# Editing an antibody Fv against an HTH hxlR-type domain-containing protein

The target is an HTH hxlR-type domain-containing protein: MEECDIQTKQYNVPVEATLEVIGGKWKVVILCLLKEGTKRFGELHRYMPSASKKMLTQQLRELEEDGLVNRSVYHQVPLKVEYSLTEQGESLRTILNLMCEWGEARIHK

The starting Fv, with VH and VL each numbered sequentially: VH: EVQLVESGGGLVQPGGSLRLSCAASGFTFSKYIMNWVRQAPGKGLEWVSWIFPDSPEAYYADSVKGRFTISRDNAKNSLSLQMNSLRDEDTAVYYCARLIMDGPGNYMDVWGQGTTVTVSS VL: DIQMTQSPSSVSASVGDRVTITCRASQGIDDNVAWYQQKPGKAPKFLIYAASTLQSGVPSRFSGSGSGTDFTLTISSLQPEDFATYYCLQALSAPATFGGGTKVEIK

Predicted complex (target, then binder):
Amino acid sequence: MEECDIQTKQYNVPVEATLEVIGGKWKVVILCLLKEGTKRFGELHRYMPSASKKMLTQQLRELEEDGLVNRSVYHQVPLKVEYSLTEQGESLRTILNLMCEWGEARIHK
Amino acid sequence: EVQLVESGGGLVQPGGSLRLSCAASGFTFSKYIMNWVRQAPGKGLEWVSWIFPDSPEAYYADSVKGRFTISRDNAKNSLSLQMNSLRDEDTAVYYCARLIMDGPGNYMDVWGQGTTVTVSS
Amino acid sequence: DIQMTQSPSSVSASVGDRVTITCRASQGIDDNVAWYQQKPGKAPKFLIYAASTLQSGVPSRFSGSGSGTDFTLTISSLQPEDFATYYCLQALSAPATFGGGTKVEIK
């Protein structure tokens, strides 16, 4: 019974659930930048010049919808909007650091 | 689907009052600055007011300051504009609009169909 | 306050013509300009944000450019459905301000 329930879930392995929220080329890059501190849109885009503004906007909206990124609106003139990690987004920090270490080893032949 | 629907327009005499409402659906209302924008017959678009997401803090055009009060009820997904001491020049179509500021610029991406206010003796 | 000065106030054009509308901000606003199309009796339709980025579903004959204080909206080959009034907007600072509008009409 429980094996049948597990088989009817949409995942073969738990990492599939992870990829649903951080998969793709840009979301991990954004999360890596935000783990280093709160950033404005322009700051993020300067680190990611090959990503279009439209692409970055869409990626940030998806990360916010999935509960990994906060968007903070400051009550001031001119308007100020910043992005930061949520508590759930911060929980990915160790995973992101390990991905970076693996990537550095790969680069460092 | 993102939608904004204005209501509460009508005919009112100078010096009178009217309350406009805007019902929002299809998005997390409490995360966005909301605006009123008006357009007098044969005239251009004029920004009236905006209100911040989690606060009663608001800004007003000089032409309405002290007479109009913007407010929101995030639990009901509604935006309101209380208009007092109405003048002939307040005659316009009033639009409710969502402000986007989560990208490379600030802009109003979703507009209601408008509600008409006519101030006439 | 940031003023948006839009020109021309109207332009008379034929189908197929190239139309250019300009908007000048009274102080630098980087690329914080949006463009709208409005037909009589209708709400404004959102076209362009960040001076040059087209909203999804907007025909590629529309383009925007500029930064700082000087901005343009260009329609490369005017179509019958493009006869409308166009507005620029800054909403970086309150009061948010629209340009005065440009009516594009049949020659």
């Amino acid at each position: 019974m429980e094996e049948c329930d597990i088989q009817t879930k949409q995942y073969n392995v738990p990492v599939e659930a992870t990829l649903e929220v951080i998969g793709g080329k840009w979301k991990v890059v954004i999360l890596c930048l935000l783990k280093e501190g709160t950033k404005r849109f322009g700051e993020l885009h300067r680190y990611m010049p090959s990503a279009s503004k439209k692409m970055l906007t869409q990626q940030l909206r998806e990360l916010e919808e999935d509960g990994l990124v906060n968007r903070s609106v400051y009550h001031q003139v001119p308007l100020k909007v910043e992005y930061s990690l949520t508590e759930q987004g911060e929980s990915l920090r160790t995973i992101l650091n390990l991905m970076c270490e693996w990537g550095e080893a790969r680069i460092h032949k | 689907e993102v939608q904004l629907v204005e209501s509460g327009g009508g005919l009112v005499q100078p010096g009178g009052s009217l309350r406009l409402s805007c019902a929002a659906s299809g998005f997390t209302f409490s995360k966005y600055i909301m605006n009123w924008v008006r357009q007098a017959p044969g005239k251009g678009l004029e920004w009236v007011s905006w209100i911040f997401p989690d606060s009663p803090e608001a800004y007003y055009a000089d032409s309405v300051k002290g007479r109009f009060t913007i407010s929101r009820d995030n639990a009901k997904n509604s935006l309101s504009l209380q208009m007092n001491s109405l003048r002939d020049e307040d005659t316009a179509v009033y639009y409710c609009a969502r402000l986007i500021m989560d990208g490379p610029g600030n802009y109003m991406d979703v507009w209601g169909q408008g509600t008409t206010v006519t101030v006439s003796s | 306050d940031i003023q948006m000065t839009q020109s021309p106030s109207s332009v008379s054009a034929s189908v197929g013509d190239r139309v250019t509308i300009t908007c000048r901000a009274s102080q630098g606003i980087d690329d914080n300009v949006a463009w709208y199309q409005q037909k009589p009796g209708k709400a404004p339709k959102f076209l362009i944000y960040a001076a040059s980025t087209l909203q999804s579903g907007v025909p590629s004959r529309f383009s925007g450019s500029g930064s700082g204080t000087d901005f343009t909206l260009t329609i490369s080959s005017l179509q019958p459905e493009d006869f409308a009034t166009y507005y620029c907007l800054q909403a970086l600072s309150a009061p948010a301000t629209f340009g005065g509008g440009t009516k594009v009409e049949i020659k």

All structures and outcomes described here are computed predictions, not laboratory measurements.

## 1. VH G103F

VH G103, in CDR-H3, lies just within reach of the target's F41, T57 and Y83. Replacing it with phenylalanine is predicted to be deleterious, so the starting Fv remains the current lead.

The variant cannot be placed reliably on the target. A large ring may not fit here, or the loop may need the backbone freedom of glycine.

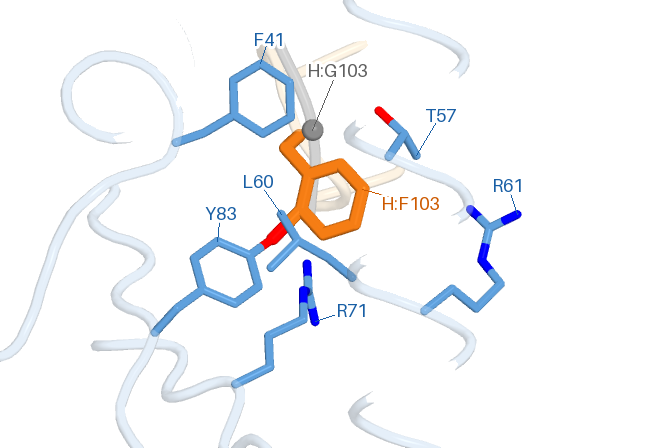
VH G103F beside target F41, T57 and Y83, with the old residue in gray, the new side chain in orange and target residues in blue. Each close-up shows one of several predicted models, with close polar atoms joined by dashes; the text follows the consensus of the predictions, so the two can differ.

## 2. VH F52P and VL S56K

VH F52 in CDR-H2 rests against target H75 and L79, while VL S56 in CDR-L2 hydrogen-bonds to target K54. Changing them to proline and lysine, respectively, is predicted to be neutral, and neither edit is kept.

The proline retains H75 but loses L79, and the lysine finds no lasting partner. VH I33 and P53 gain contact with target H75, while VH E57 loses its hydrogen bond there and VH P104 leaves target K53. These gains and losses may roughly cancel.

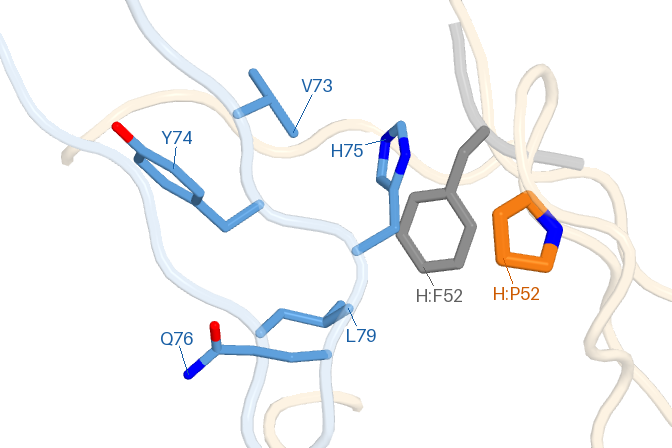
VH F52P with target H75, Q76 and L79.

## 3. VH L99V

This edit shortens VH L99, a CDR-H3 residue that only grazes target L79. The predicted effect is negative, and leucine stays.

No dependable binding geometry emerges, and so faint a contact hardly explains the result. The leucine may instead help support its own loop.

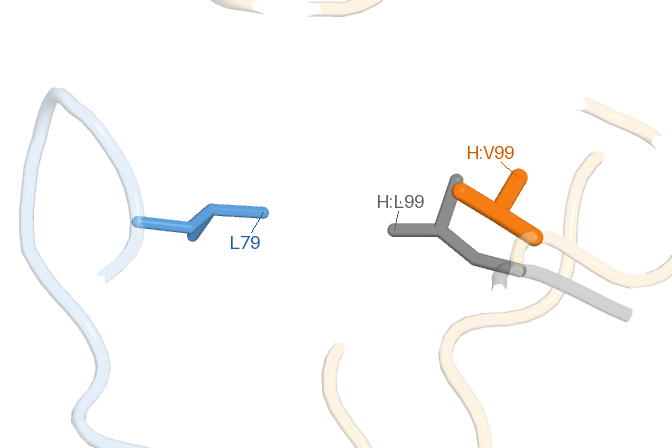
VH L99V near target L79.

## 4. VH W50V and VH P104I

Valine replaces VH W50, which lies against target L79 from CDR-H2, and isoleucine replaces VH P104, which meets target F41 and K53 from CDR-H3. Together they are expected to hurt, and both are dropped.

The modelled complex is too uncertain to show new contacts. Losing a broad aromatic surface could be costly, as could losing proline's restraint on the loop, but this variant cannot separate the two.

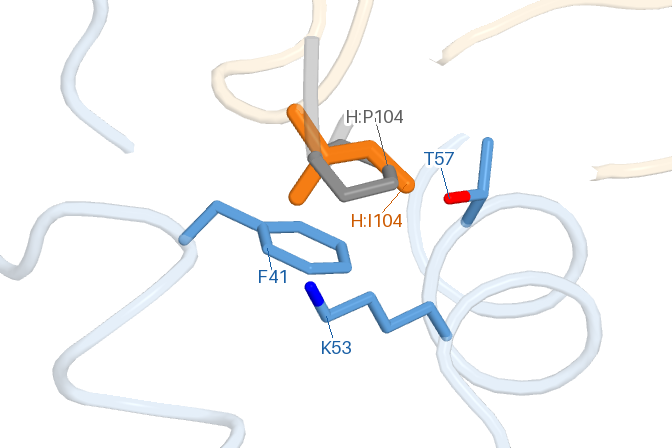
VH P104I with target F41, K53 and T57.

## 5. VH D102M and VL D31E

VH D102 in CDR-H3 forms a salt bridge with target R61 and a backbone hydrogen bond to target Y83. VL D31 in CDR-L1 forms a salt bridge with target K53. Making the first methionine and the second glutamate is computed to be unfavorable, so the current lead stands.

There is no trustworthy structure to inspect. One edit removes a charge and the other moves a charge farther from the backbone, and either could be responsible.

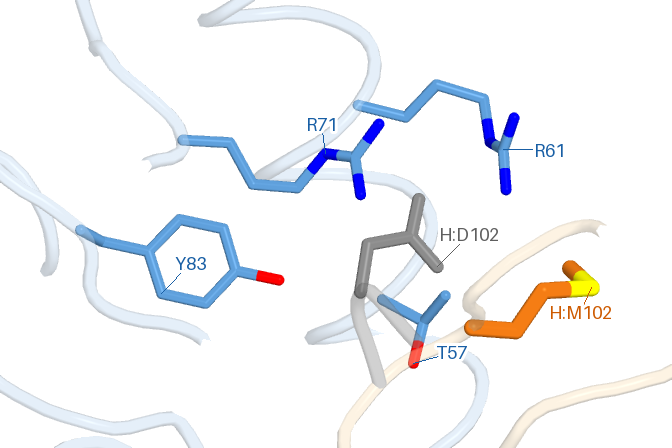
VH D102M among target T57, R61, R71 and Y83.

## 6. VH D102W

Here VH D102, the partner of target R61 and Y83, changes alone to tryptophan. The edit is predicted to be neutral and is not adopted.

The variant's placement is uncertain, so contacts cannot explain this tolerance. Still, the result suggests that the charge is dispensable, and that its loss is not enough to explain variant 5.

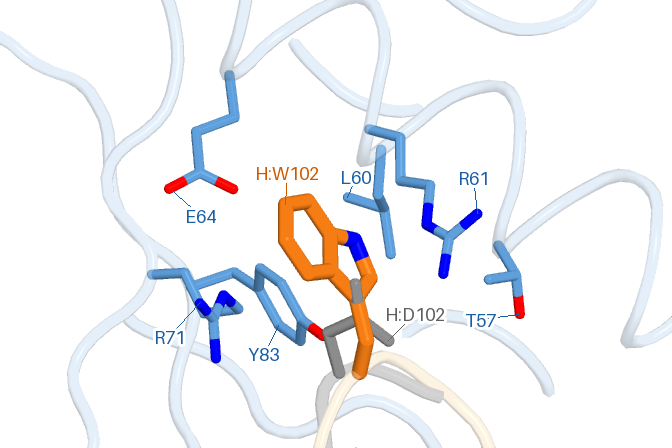
VH D102W with target R61, E64, R71 and Y83.

## 7. VH D102E

Glutamate lengthens the same VH aspartate while preserving the charge that pairs with target R61. This is expected neither to help nor to hurt, and aspartate stays.

VH E102 keeps the salt bridge and the backbone hydrogen bond to target Y83, and also leans against target R71. That added contact apparently counts for little.

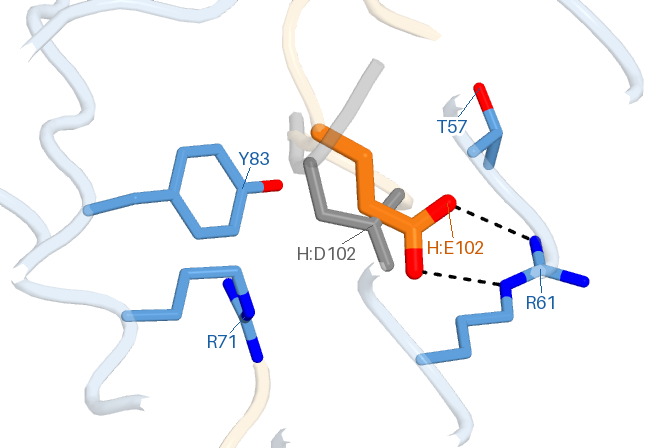
VH D102E beside target R61, R71 and Y83.

## 8. VH I33W

VH I33 in CDR-H1 sits against target L79. Enlarging it to tryptophan is predicted to destabilize the complex, leaving the current lead unchanged.

No reliable arrangement is found for this variant. Crowding is a plausible cause, since several other binder side chains already gather around target L79.

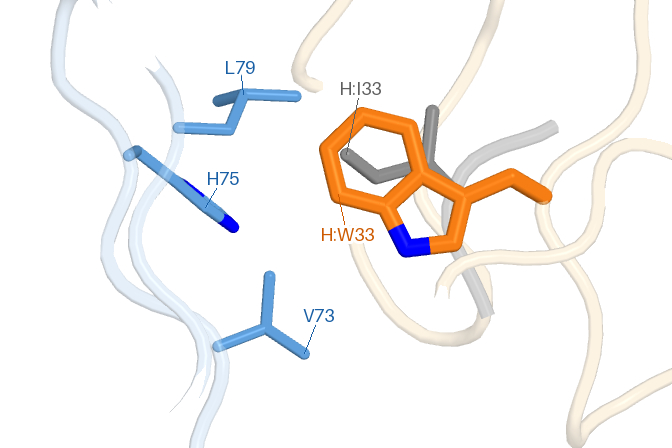
VH I33W with target V73, H75 and L79.

## 9. VH Y32A and VH M101V

Alanine replaces VH Y32 in CDR-H1, which brushes target R71. Valine replaces VH M101 in CDR-H3, which lies across target V73, L79 and V81. The predicted effect is strongly positive, and this variant becomes the current lead.

VH V101 keeps V73 and L79, gives up V81 and gains a backbone hydrogen bond to target R71. VH A32 has no persistent target contact. Nearby, VH I33 shifts from target L79 to H75, VH P53 also reaches H75, and VH F52 adds target Q76. The hydrogen bonds from VH E57 to target H75 and from VH D102 to target Y83 disappear.

Smaller side chains may let the loops settle more closely, and valine favors the extended backbone suited to bonding with a strand residue such as R71. Neither edit is tested alone, so the credit belongs to the pair.

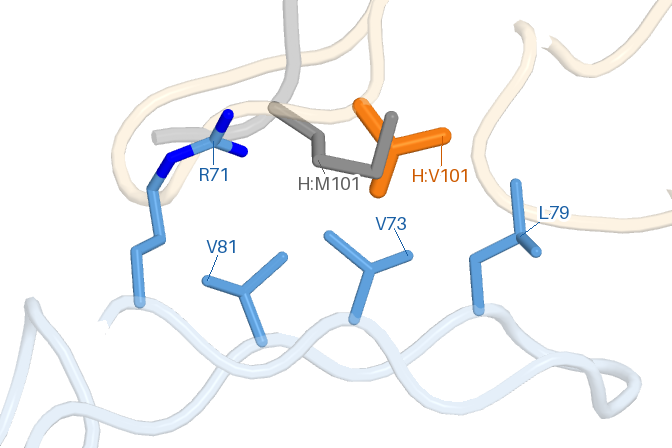
VH M101V with target R71, V73, L79 and V81.

## 10. VL S52D

VL S52 in CDR-L2 has no consistent contact with the target. An aspartate here is predicted to be beneficial, and it joins the current lead.

VL D52 lies against target K53 and forms a salt bridge with it, while VL A50 gains a backbone hydrogen bond to the same lysine. A negative charge probably suits this helix, where target K53 and K54 sit side by side.

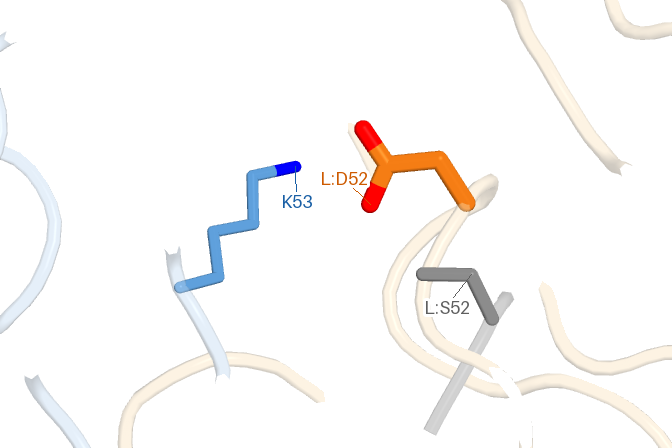
VL S52D next to target K53.

## 11. VH V101K

VH V101 touches target V73 and L79 and hydrogen-bonds through its backbone to target R71. Substituting lysine is computed to be unfavorable, so valine is retained.

Lysine preserves those interactions, reaches target K80 and V81, and hydrogen-bonds to the L79 backbone. VH I33 also regains target L79, and VH P104 meets target T57. These added contacts do not explain the setback. The likely cost is partly burying a charge in a hydrophobic patch, away from water.

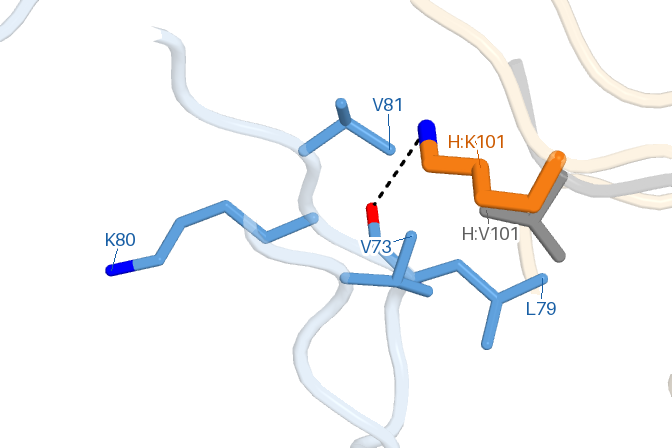
VH V101K among target V73, L79, K80 and V81.

## 12. VL D52E

This edit extends VL D52, the salt-bridge partner of target K53, by one carbon. The predicted effect is negligible, and the current lead keeps aspartate.

Glutamate only skims K53, and the backbone hydrogen bond from VL A50 is lost. The benefit in variant 10 may therefore owe more to nearby negative charge than to precise bonding geometry.

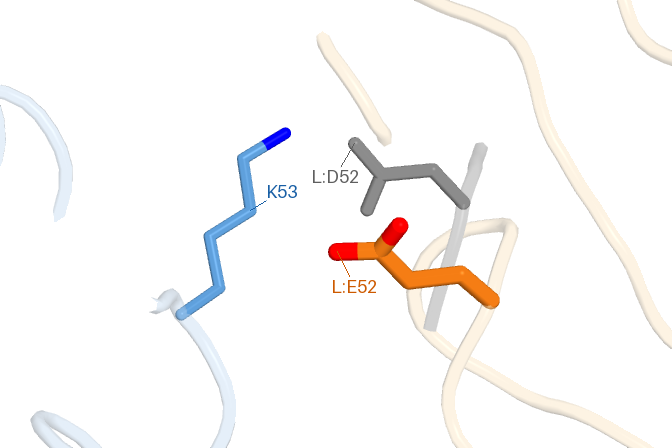
VL D52E next to target K53.

## 13. VL S93N

VL S93 in CDR-L3 makes glancing contact with target V77 and P78. Asparagine is computed to make little difference and is not carried forward.

It fits more closely against both residues, but a polar amide probably gains little from their nonpolar surfaces.

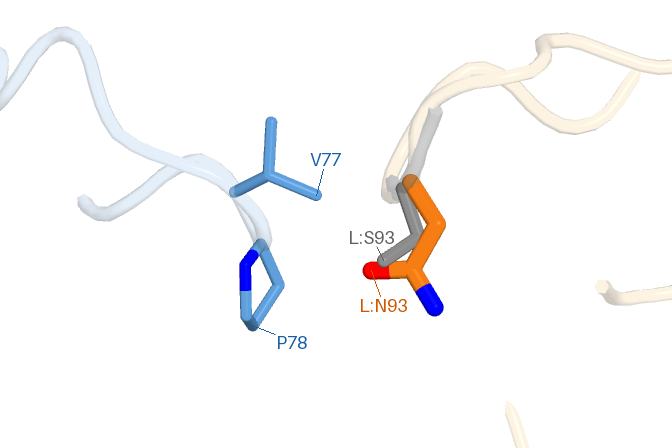
VL S93N with target V77 and P78.

## 14. VL L92I

VL L92 in CDR-L3 rests on target P78 and shares a backbone-to-backbone hydrogen bond with target L79. Switching to isoleucine is predicted to be neutral, so leucine remains.

The P78 contact goes, but the hydrogen bond survives. The backbone may matter more here than the exact shape of the side chain.

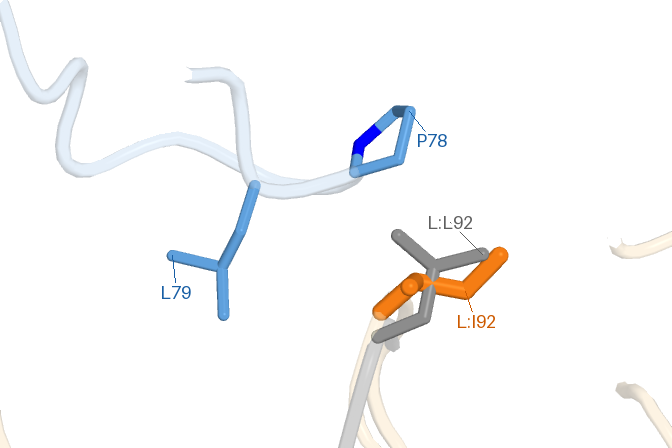
VL L92I with target P78 and L79.

## 15. VH D54Q and VH P104I

In the current lead, VH D54 in CDR-H2 hydrogen-bonds to target H75, and VH P104 sits against target F41. Changing them to glutamine and isoleucine is expected to hurt, and neither is kept.

Glutamine has no stable target contact, whereas isoleucine touches F41, K53 and T57. VH Y107 gains a hydrogen bond to target R61, and VL T53 and L54 engage target K54. Meanwhile, VH P53 loses target H75 and VL A94 loses target V77.

The Fv seems to trade contact with the target's loop for contact with its helices. VH P104I also appears in variant 4, which makes it suspect, but it is never tested alone.

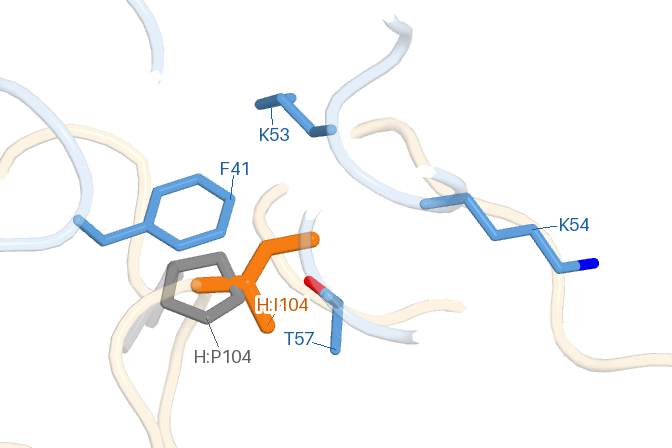
VH P104I with target F41, K53, K54 and T57.

## 16. VL T53I

VL T53 in CDR-L2 lightly contacts target K53 and K54. Isoleucine is predicted to stabilize the complex, and the edit enters the current lead.

VL I53 nestles against both lysines. Lysine has a long hydrocarbon stem beneath its charged tip, and a nonpolar side chain probably covers those stems better than threonine does.

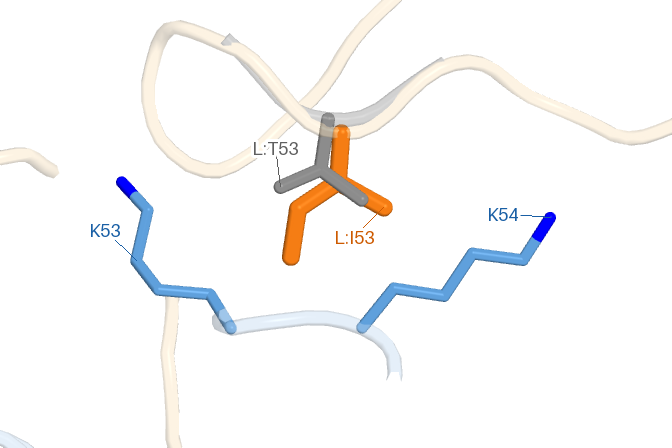
VL T53I beside target K53 and K54.

## What this target wants from a binder

The best design is variant 16, which carries VH Y32A, VH M101V, VL S52D and VL T53I: VH: EVQLVESGGGLVQPGGSLRLSCAASGFTFSKAIMNWVRQAPGKGLEWVSWIFPDSPEAYYADSVKGRFTISRDNAKNSLSLQMNSLRDEDTAVYYCARLIVDGPGNYMDVWGQGTTVTVSS VL: DIQMTQSPSSVSASVGDRVTITCRASQGIDDNVAWYQQKPGKAPKFLIYAADILQSGVPSRFSGSGSGTDFTLTISSLQPEDFATYYCLQALSAPATFGGGTKVEIK

It is computed to be far more favorable than the starting Fv, with moderate confidence in the predicted interface.

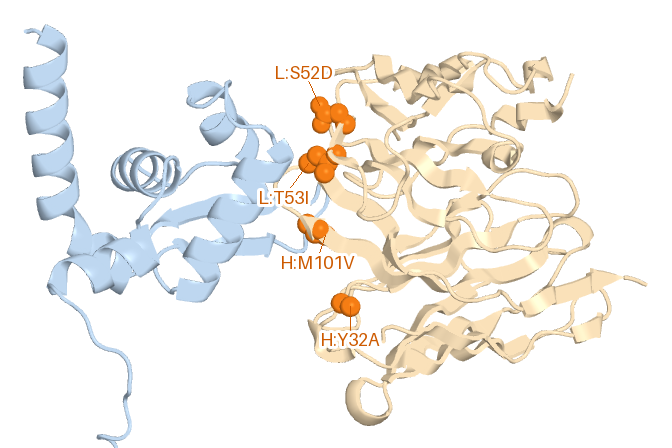
The whole final complex, with the target in pale blue, the binder in pale orange and side chains that differ from the start as orange spheres.

Along the target's loop from H75 to L79, the predictions favor aromatic and aliphatic partners. VH I33, F52 and P53 surround H75, VH Y59 and VL A94 meet V77, and VH W50 and F52 cover L79. VL L92 adds a backbone hydrogen bond that isoleucine can also supply.

At the neighboring target strand, they favor a compact hydrophobic residue at VH 101, touching V73 and bonding through its backbone to R71, in combination with alanine at VH 32. Around target K53 and K54, they favor both charge pairing and nonpolar cover: an acidic residue at VL 52, alongside VL D31, and isoleucine at VL 53. VH P104 supplies the contact with target F41.

VH 102 tolerates glutamate or tryptophan, and VL 93 tolerates asparagine. The predictions argue against large rings at VH 33 or 103, valine at VH 99 and lysine at VH 101. They also disfavor VH P104I paired with VH W50V or D54Q, and VH D102M paired with VL D31E. Extra contacts alone are a poor guide, since they seem to help only when the side chain's chemistry suits the surface it meets.